The target is a bacterial cupin type-2 domain-containing protein, and the site on it is a patch of strands and loops.

Target sequence: MEPRIFSVEKHIRPSDGEPIRSVVLATKDSTVVVWHAHPGQEIAAHIHPHGQDTWTVISGEAEYYQGDGMVAHLKAGDIAIAKPGQVHGALNSGSVPFVFVSVVGSASGNAGFALAEK

The binder is a 79-residue minibinder, starting as: LTRRQRRNVRTYVRELVFVQPSDQLMFNGNNVIAIDAKGRRLVMTAEEFAETVKILRRRGKLKPKLARFYRLLRQSGRI

Here is the predicted structure of the unmutated complex.
């Protein structure tokens, strides 16, 4: 029987380099990822041309890039949506780890991405 | 890298040394695609792109746009 219940904590992969894309599950319908960023680390600004990226913030806080220089504040309990083509990324400008779950919905579960400006 | 991939990388180094700020960089799930202002496409595997970046970095010729996209690929776990 394929597992259906996962622990965010067991998928946290801190990194002193770039934040690591810690895949919980990838299916044809979506990919579920846990992200961890130390203070000062950044998820680079990008878009998904064909999929929505839904972030659910587990802990910490971050500055969330929305494109065109627009930045919003994220904190634990917030949900952020990047529809196909919408710029998103984040800077952990806080003092504690920033942890969130990302779900990218697409036919391939891995619909690709393109470089964007914050 | 295979021998064919190494040959391809030499071509990509020659092309991507001239990448422009207006050029598009994307990953389509299988390949890295670079598109210039005239719509001309350069298609390579993530592994070939990573090697191209390493060579350009060693030669001090890596443009910021390529460095930013390399960073994105690393964050996404593609390289």

The binder's first strand pairs with the target strand carrying F113, A114 and L115. Its third helix lies across the same stretch and reaches target E18, W35 and E42. All structures and binding outcomes here are computed, not measured. Each round alters the best design so far, called the reference, and residues belong to the binder unless marked as the target's.

Problem: If we swap in Q75K/G77D, does the binder hold on any differently?

Solution: Yes, its predicted hold is far weaker. Q75, in the third helix, hydrogen-bonds to target E18 and the backbone of target E42 and A44, while loop residue G77 has no steady contact. The variant cannot be placed reliably. Lysine may be unable to reproduce the amide's bonds, though either substitution could be responsible.

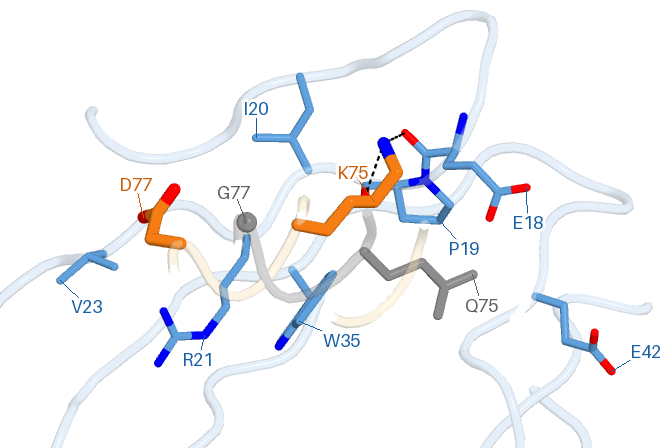
Q75K/G77D near target E18, W35 and E42, with old side chains gray, new ones orange and target residues blue. These views use one predicted model apiece and draw its polar contacts as dashes; some don't hold up in repeat predictions, and the text doesn't count them.

Problem: What is the net effect of F27K on binding?

Solution: A predicted loss. F27 pairs its backbone with target F113 and rests against that residue. With lysine, no dependable binding arrangement emerges, perhaps because a flexible, charged chain covers an aromatic ring less well.

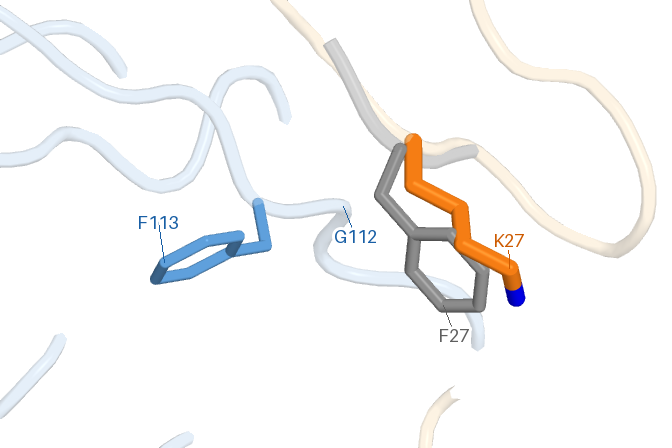
F27K beside target G112 and F113.

Problem: If the reference acquires Q75W, which way does binding move?

Solution: Downward, the prediction says. The binder's position becomes uncertain. Tryptophan is probably too bulky for the spot beside target W35, and it lacks the amide that lets glutamine both donate and accept hydrogen bonds.

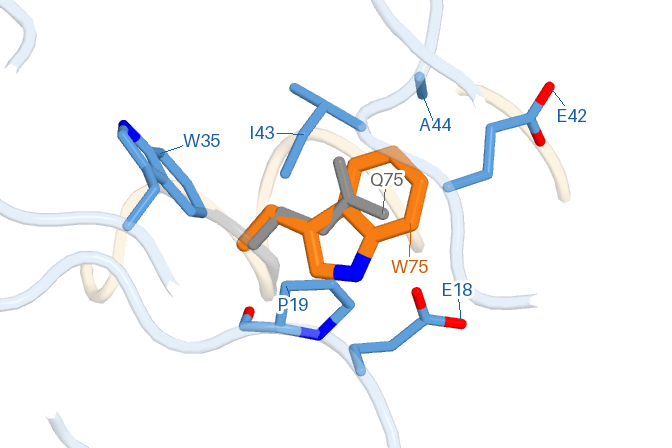
Q75W laid onto the reference's pose, among target E18, W35, E42 and A44.

Problem: Good or bad for binding: F69L?

Solution: Bad, as modelled. Leucine touches target F113 and L115 from the helix, just as phenylalanine does. Elsewhere, R71 gains target A44 and R78 loses target F113. The smaller side chain may fill the space less fully, but the contacts do not settle it.

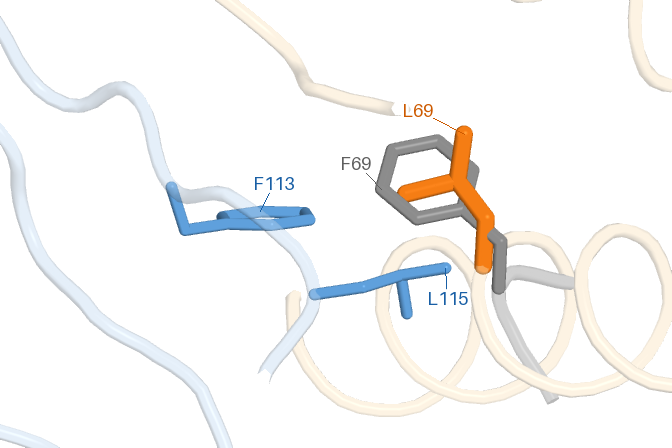
F69L against target F113 and L115.

Problem: Is R68H worth synthesizing for tighter binding?

Solution: No, it is expected to bind worse. R68 lies against target L115 and forms a salt bridge with target E117. The variant has no trustworthy placement, and histidine, shorter and mostly neutral, is unlikely to do both jobs.

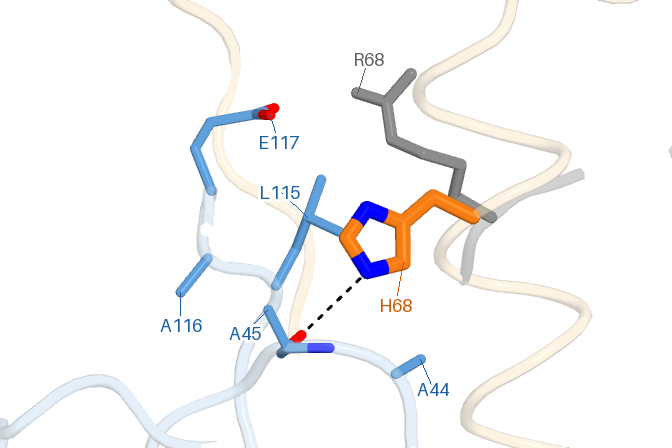
R68H near target L115 and E117.

Problem: Does the binder bind better with Q75I/R78N?

Solution: No, it is predicted to bind far worse. R78, in the loop after the helix, touches target F113 but sits near the like charge of target R21. Asparagine removes that positive charge, while isoleucine cannot make Q75's side-chain hydrogen bonds. The modelled complex is unreliable. Position 75 is the likelier culprit given earlier rounds, though this pair cannot prove it.

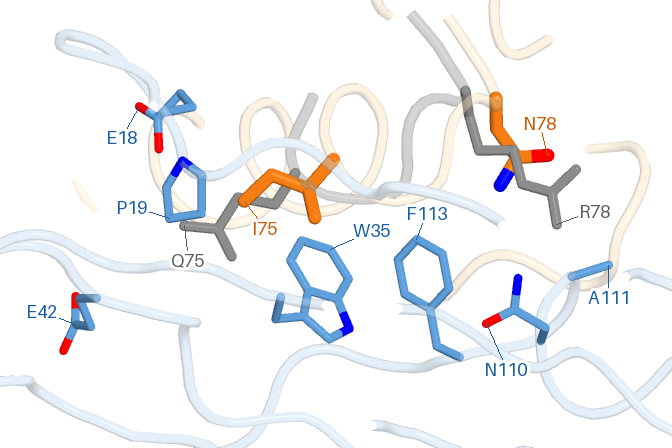
Q75I/R78N with target E18, W35, E42 and F113.

Problem: Does swapping in S76Q change the binder's hold?

Solution: Yes, the predicted hold is far better. At this helix position, serine and glutamine both contact target F113, and the only other shift is that Q75 leaves target W35. The longer polar side chain may fit more snugly, but the contacts do not explain so large a gain. S76Q joins the reference.

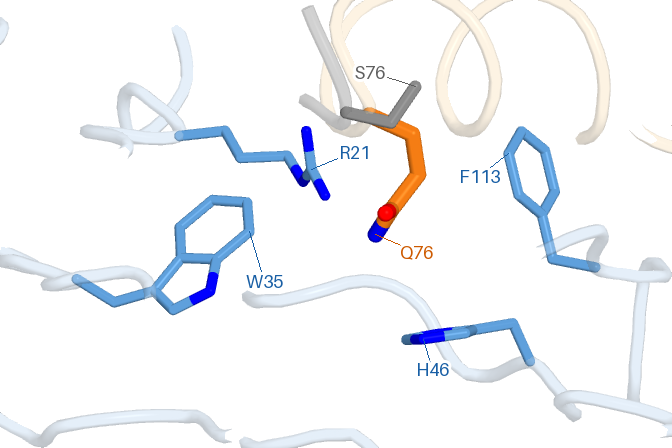
S76Q among target R21, W35, H46 and F113.

Problem: What net effect does F27K/N28E have on the new reference?

Solution: A loss in computed binding. N28 only grazes target N110 and G112, whereas E28 hydrogen-bonds to target H50, and Q75 and Q76 gain target W35. K27 keeps its backbone bond, but positions 27, 69, 72 and 73 all stop packing against target F113. Uncovering that ring plausibly outweighs the gains.

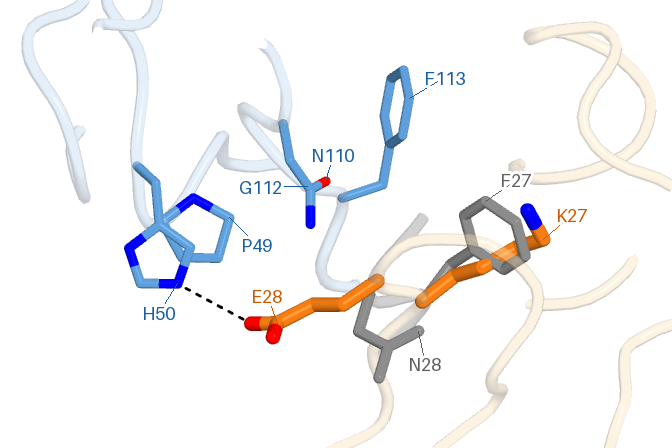
F27K/N28E near target H50, N110 and F113.

Problem: Which direction would binding take with G29H/L72W?

Solution: Sharply downward, by prediction. Loop residue G29 merely brushes target N110 and G112, but L72 nestles among target H46, F113 and L115. The variant finds no convincing fit. Tryptophan may overfill leucine's space, and losing glycine could also strain the loop.

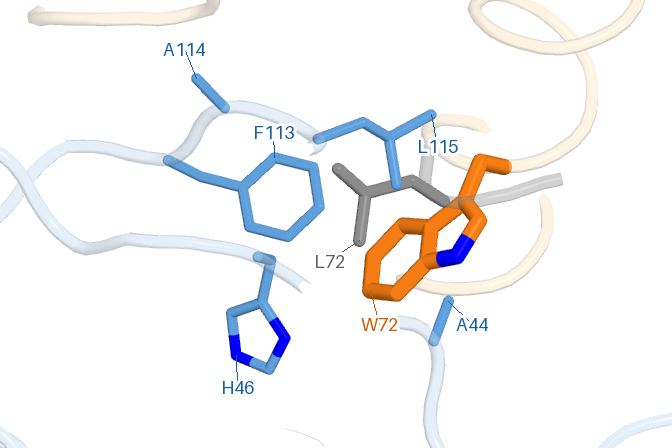
L72W, from G29H/L72W, against target H46, F113 and L115.

Problem: Is M26L/L72W good or bad for binding?

Solution: Very bad, as computed. This pair changes M26, which rests on target A114, along with L72, and again the binder's placement is unclear. Both large losses share L72W, which suggests crowding, although it is never tested alone.

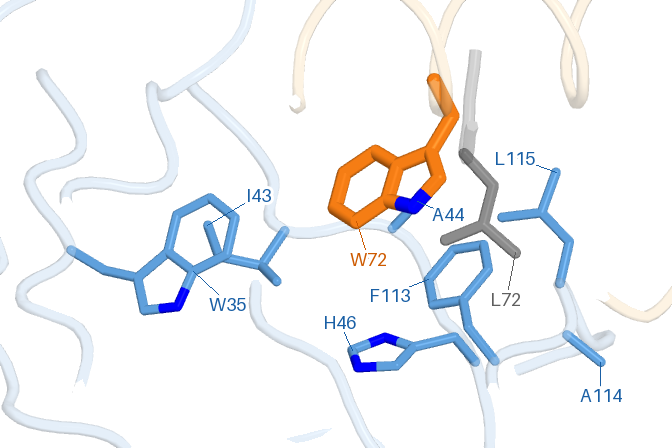
L72W, from M26L/L72W, near target W35, H46, F113 and L115.

Problem: If tighter binding is the goal, is M26W/R71N worth making?

Solution: No, predicted binding is worse. W26 keeps target A114 and adds target P49, and Q75 regains target W35. However, N71 gives up arginine's salt bridges to target E18 and E42, and L25 loses its backbone bond to target L115. Weaker charge pairing and looser strand pairing may both contribute.

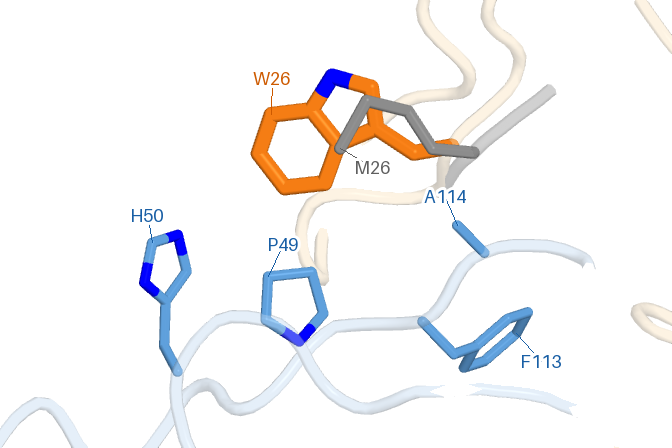
M26W, from M26W/R71N, beside target P49 and A114.

Problem: Does L25I/L72M bind the target better?

Solution: No, worse in the prediction. M72 keeps leucine's partners, and Q75 picks up target W35. I25, though, loses the backbone bond and close packing with target L115, and K65 also leaves that residue. Isoleucine branches next to the backbone and may disturb the strand pairing, but the two substitutions are not separated.

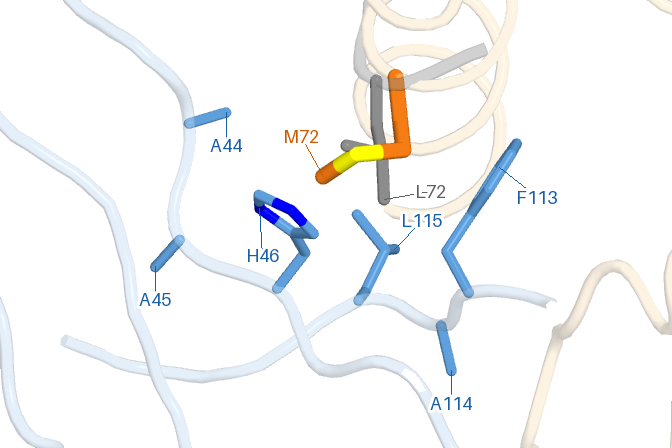
L72M among target H46, F113 and L115.

Problem: With Q76 in place, does swapping in F27K alter the hold?

Solution: Yes, the modelled hold weakens. This time K27 retains both the backbone bond and the packing with target F113, but F69 loses its contact there. The cost may lie in poorer coverage of the ring.

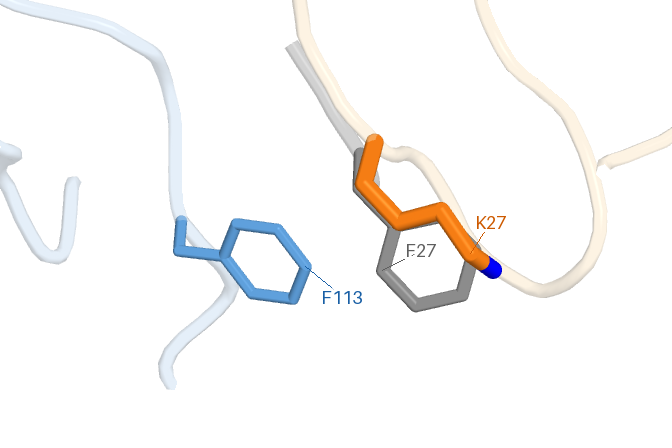
F27K against target F113.

Problem: What is the net effect of M26W alone?

Solution: A net loss in predicted binding. Tryptophan keeps target A114 and reaches target P49, with nothing lost elsewhere. The contacts do not explain the drop, and touching more of the target is evidently no guarantee of improvement.

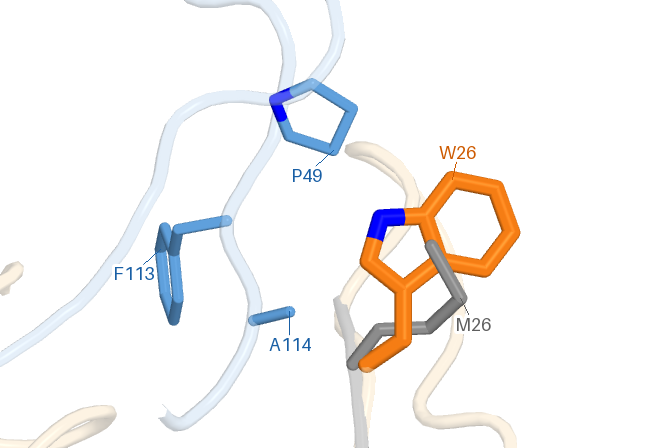
M26W near target P49, F113 and A114.

Problem: Where does binding go if the reference acquires R78A?

Solution: Upward, as modelled. Alanine still touches target F113 but puts no positive charge near target R21, and Q75 regains target W35. Relief of repulsion is the likely reason. R78A is carried forward alongside S76Q.

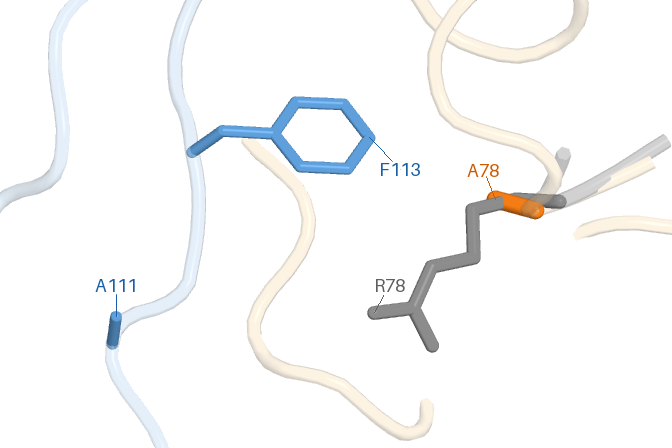
R78A beside target A111 and F113.

Problem: Good or bad for binding on this reference: F27K/N28E?

Solution: Good, the prediction says. E28 trades N28's backbone hydrogen bond with target N110 for a bond to target H50, and G29 takes over the link to target N110. F69 and A78 leave target F113, but K27, L72 and L73 stay on it, unlike in the earlier round with this pair. The two backgrounds differ only by R78A, so lysine may be easier to accommodate once the arginine is gone. Neither substitution is tested alone here, and both are kept.

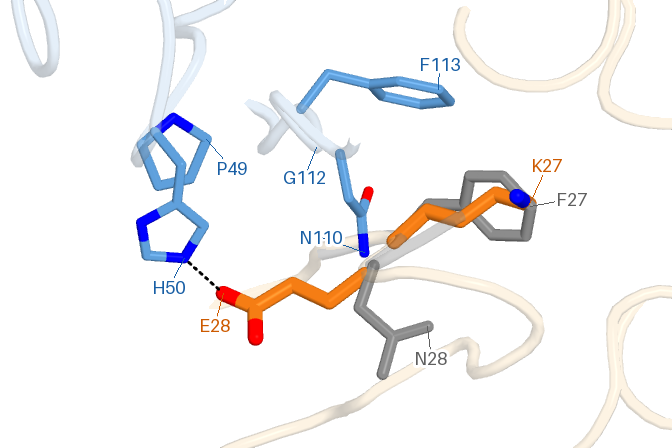
F27K/N28E with target H50, N110, G112 and F113.

The best design overall is F27K/N28E/S76Q/R78A. It has a confidently modelled interface and is predicted to bind far better than the start.

Final sequence: LTRRQRRNVRTYVRELVFVQPSDQLMKEGNNVIAIDAKGRRLVMTAEEFAETVKILRRRGKLKPKLARFYRLLRQQGAI

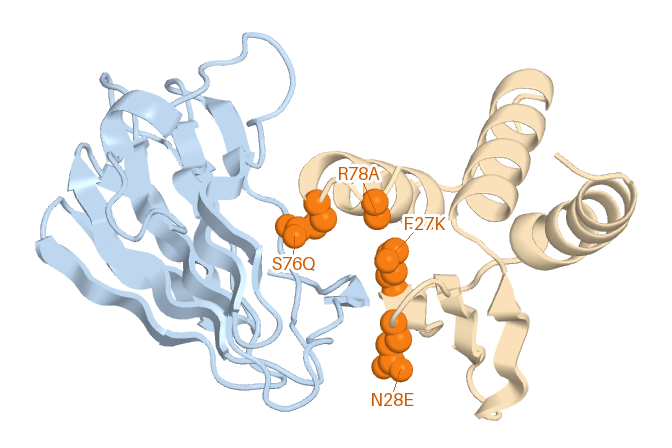
The whole final complex, with the target pale blue, the binder pale orange and side chains that differ from the start as orange spheres.

Against this target, the predictions favor a binder that pairs a strand with target F113 and L115 and covers both with a helix. L25 and residue 27 supply the backbone bonds, with methionine between them on target A114, while F69, L72 and L73 supply hydrophobic packing. Around that core, they favor arginines at 68 and 71 facing target E117, E18 and E42, glutamine at 75 for hydrogen bonding, glutamine over serine at 76, and a small, neutral residue at 78.

They disfavor tryptophan at 26 or 75, leucine at 69 and histidine at 68. Every variant that replaces L25, R71 or L72 also ranks lower, though each carries a second substitution. Lysine at 27 depends on context: it is favored only together with E28 and A78, and in the other settings tried, phenylalanine gives better predicted binding.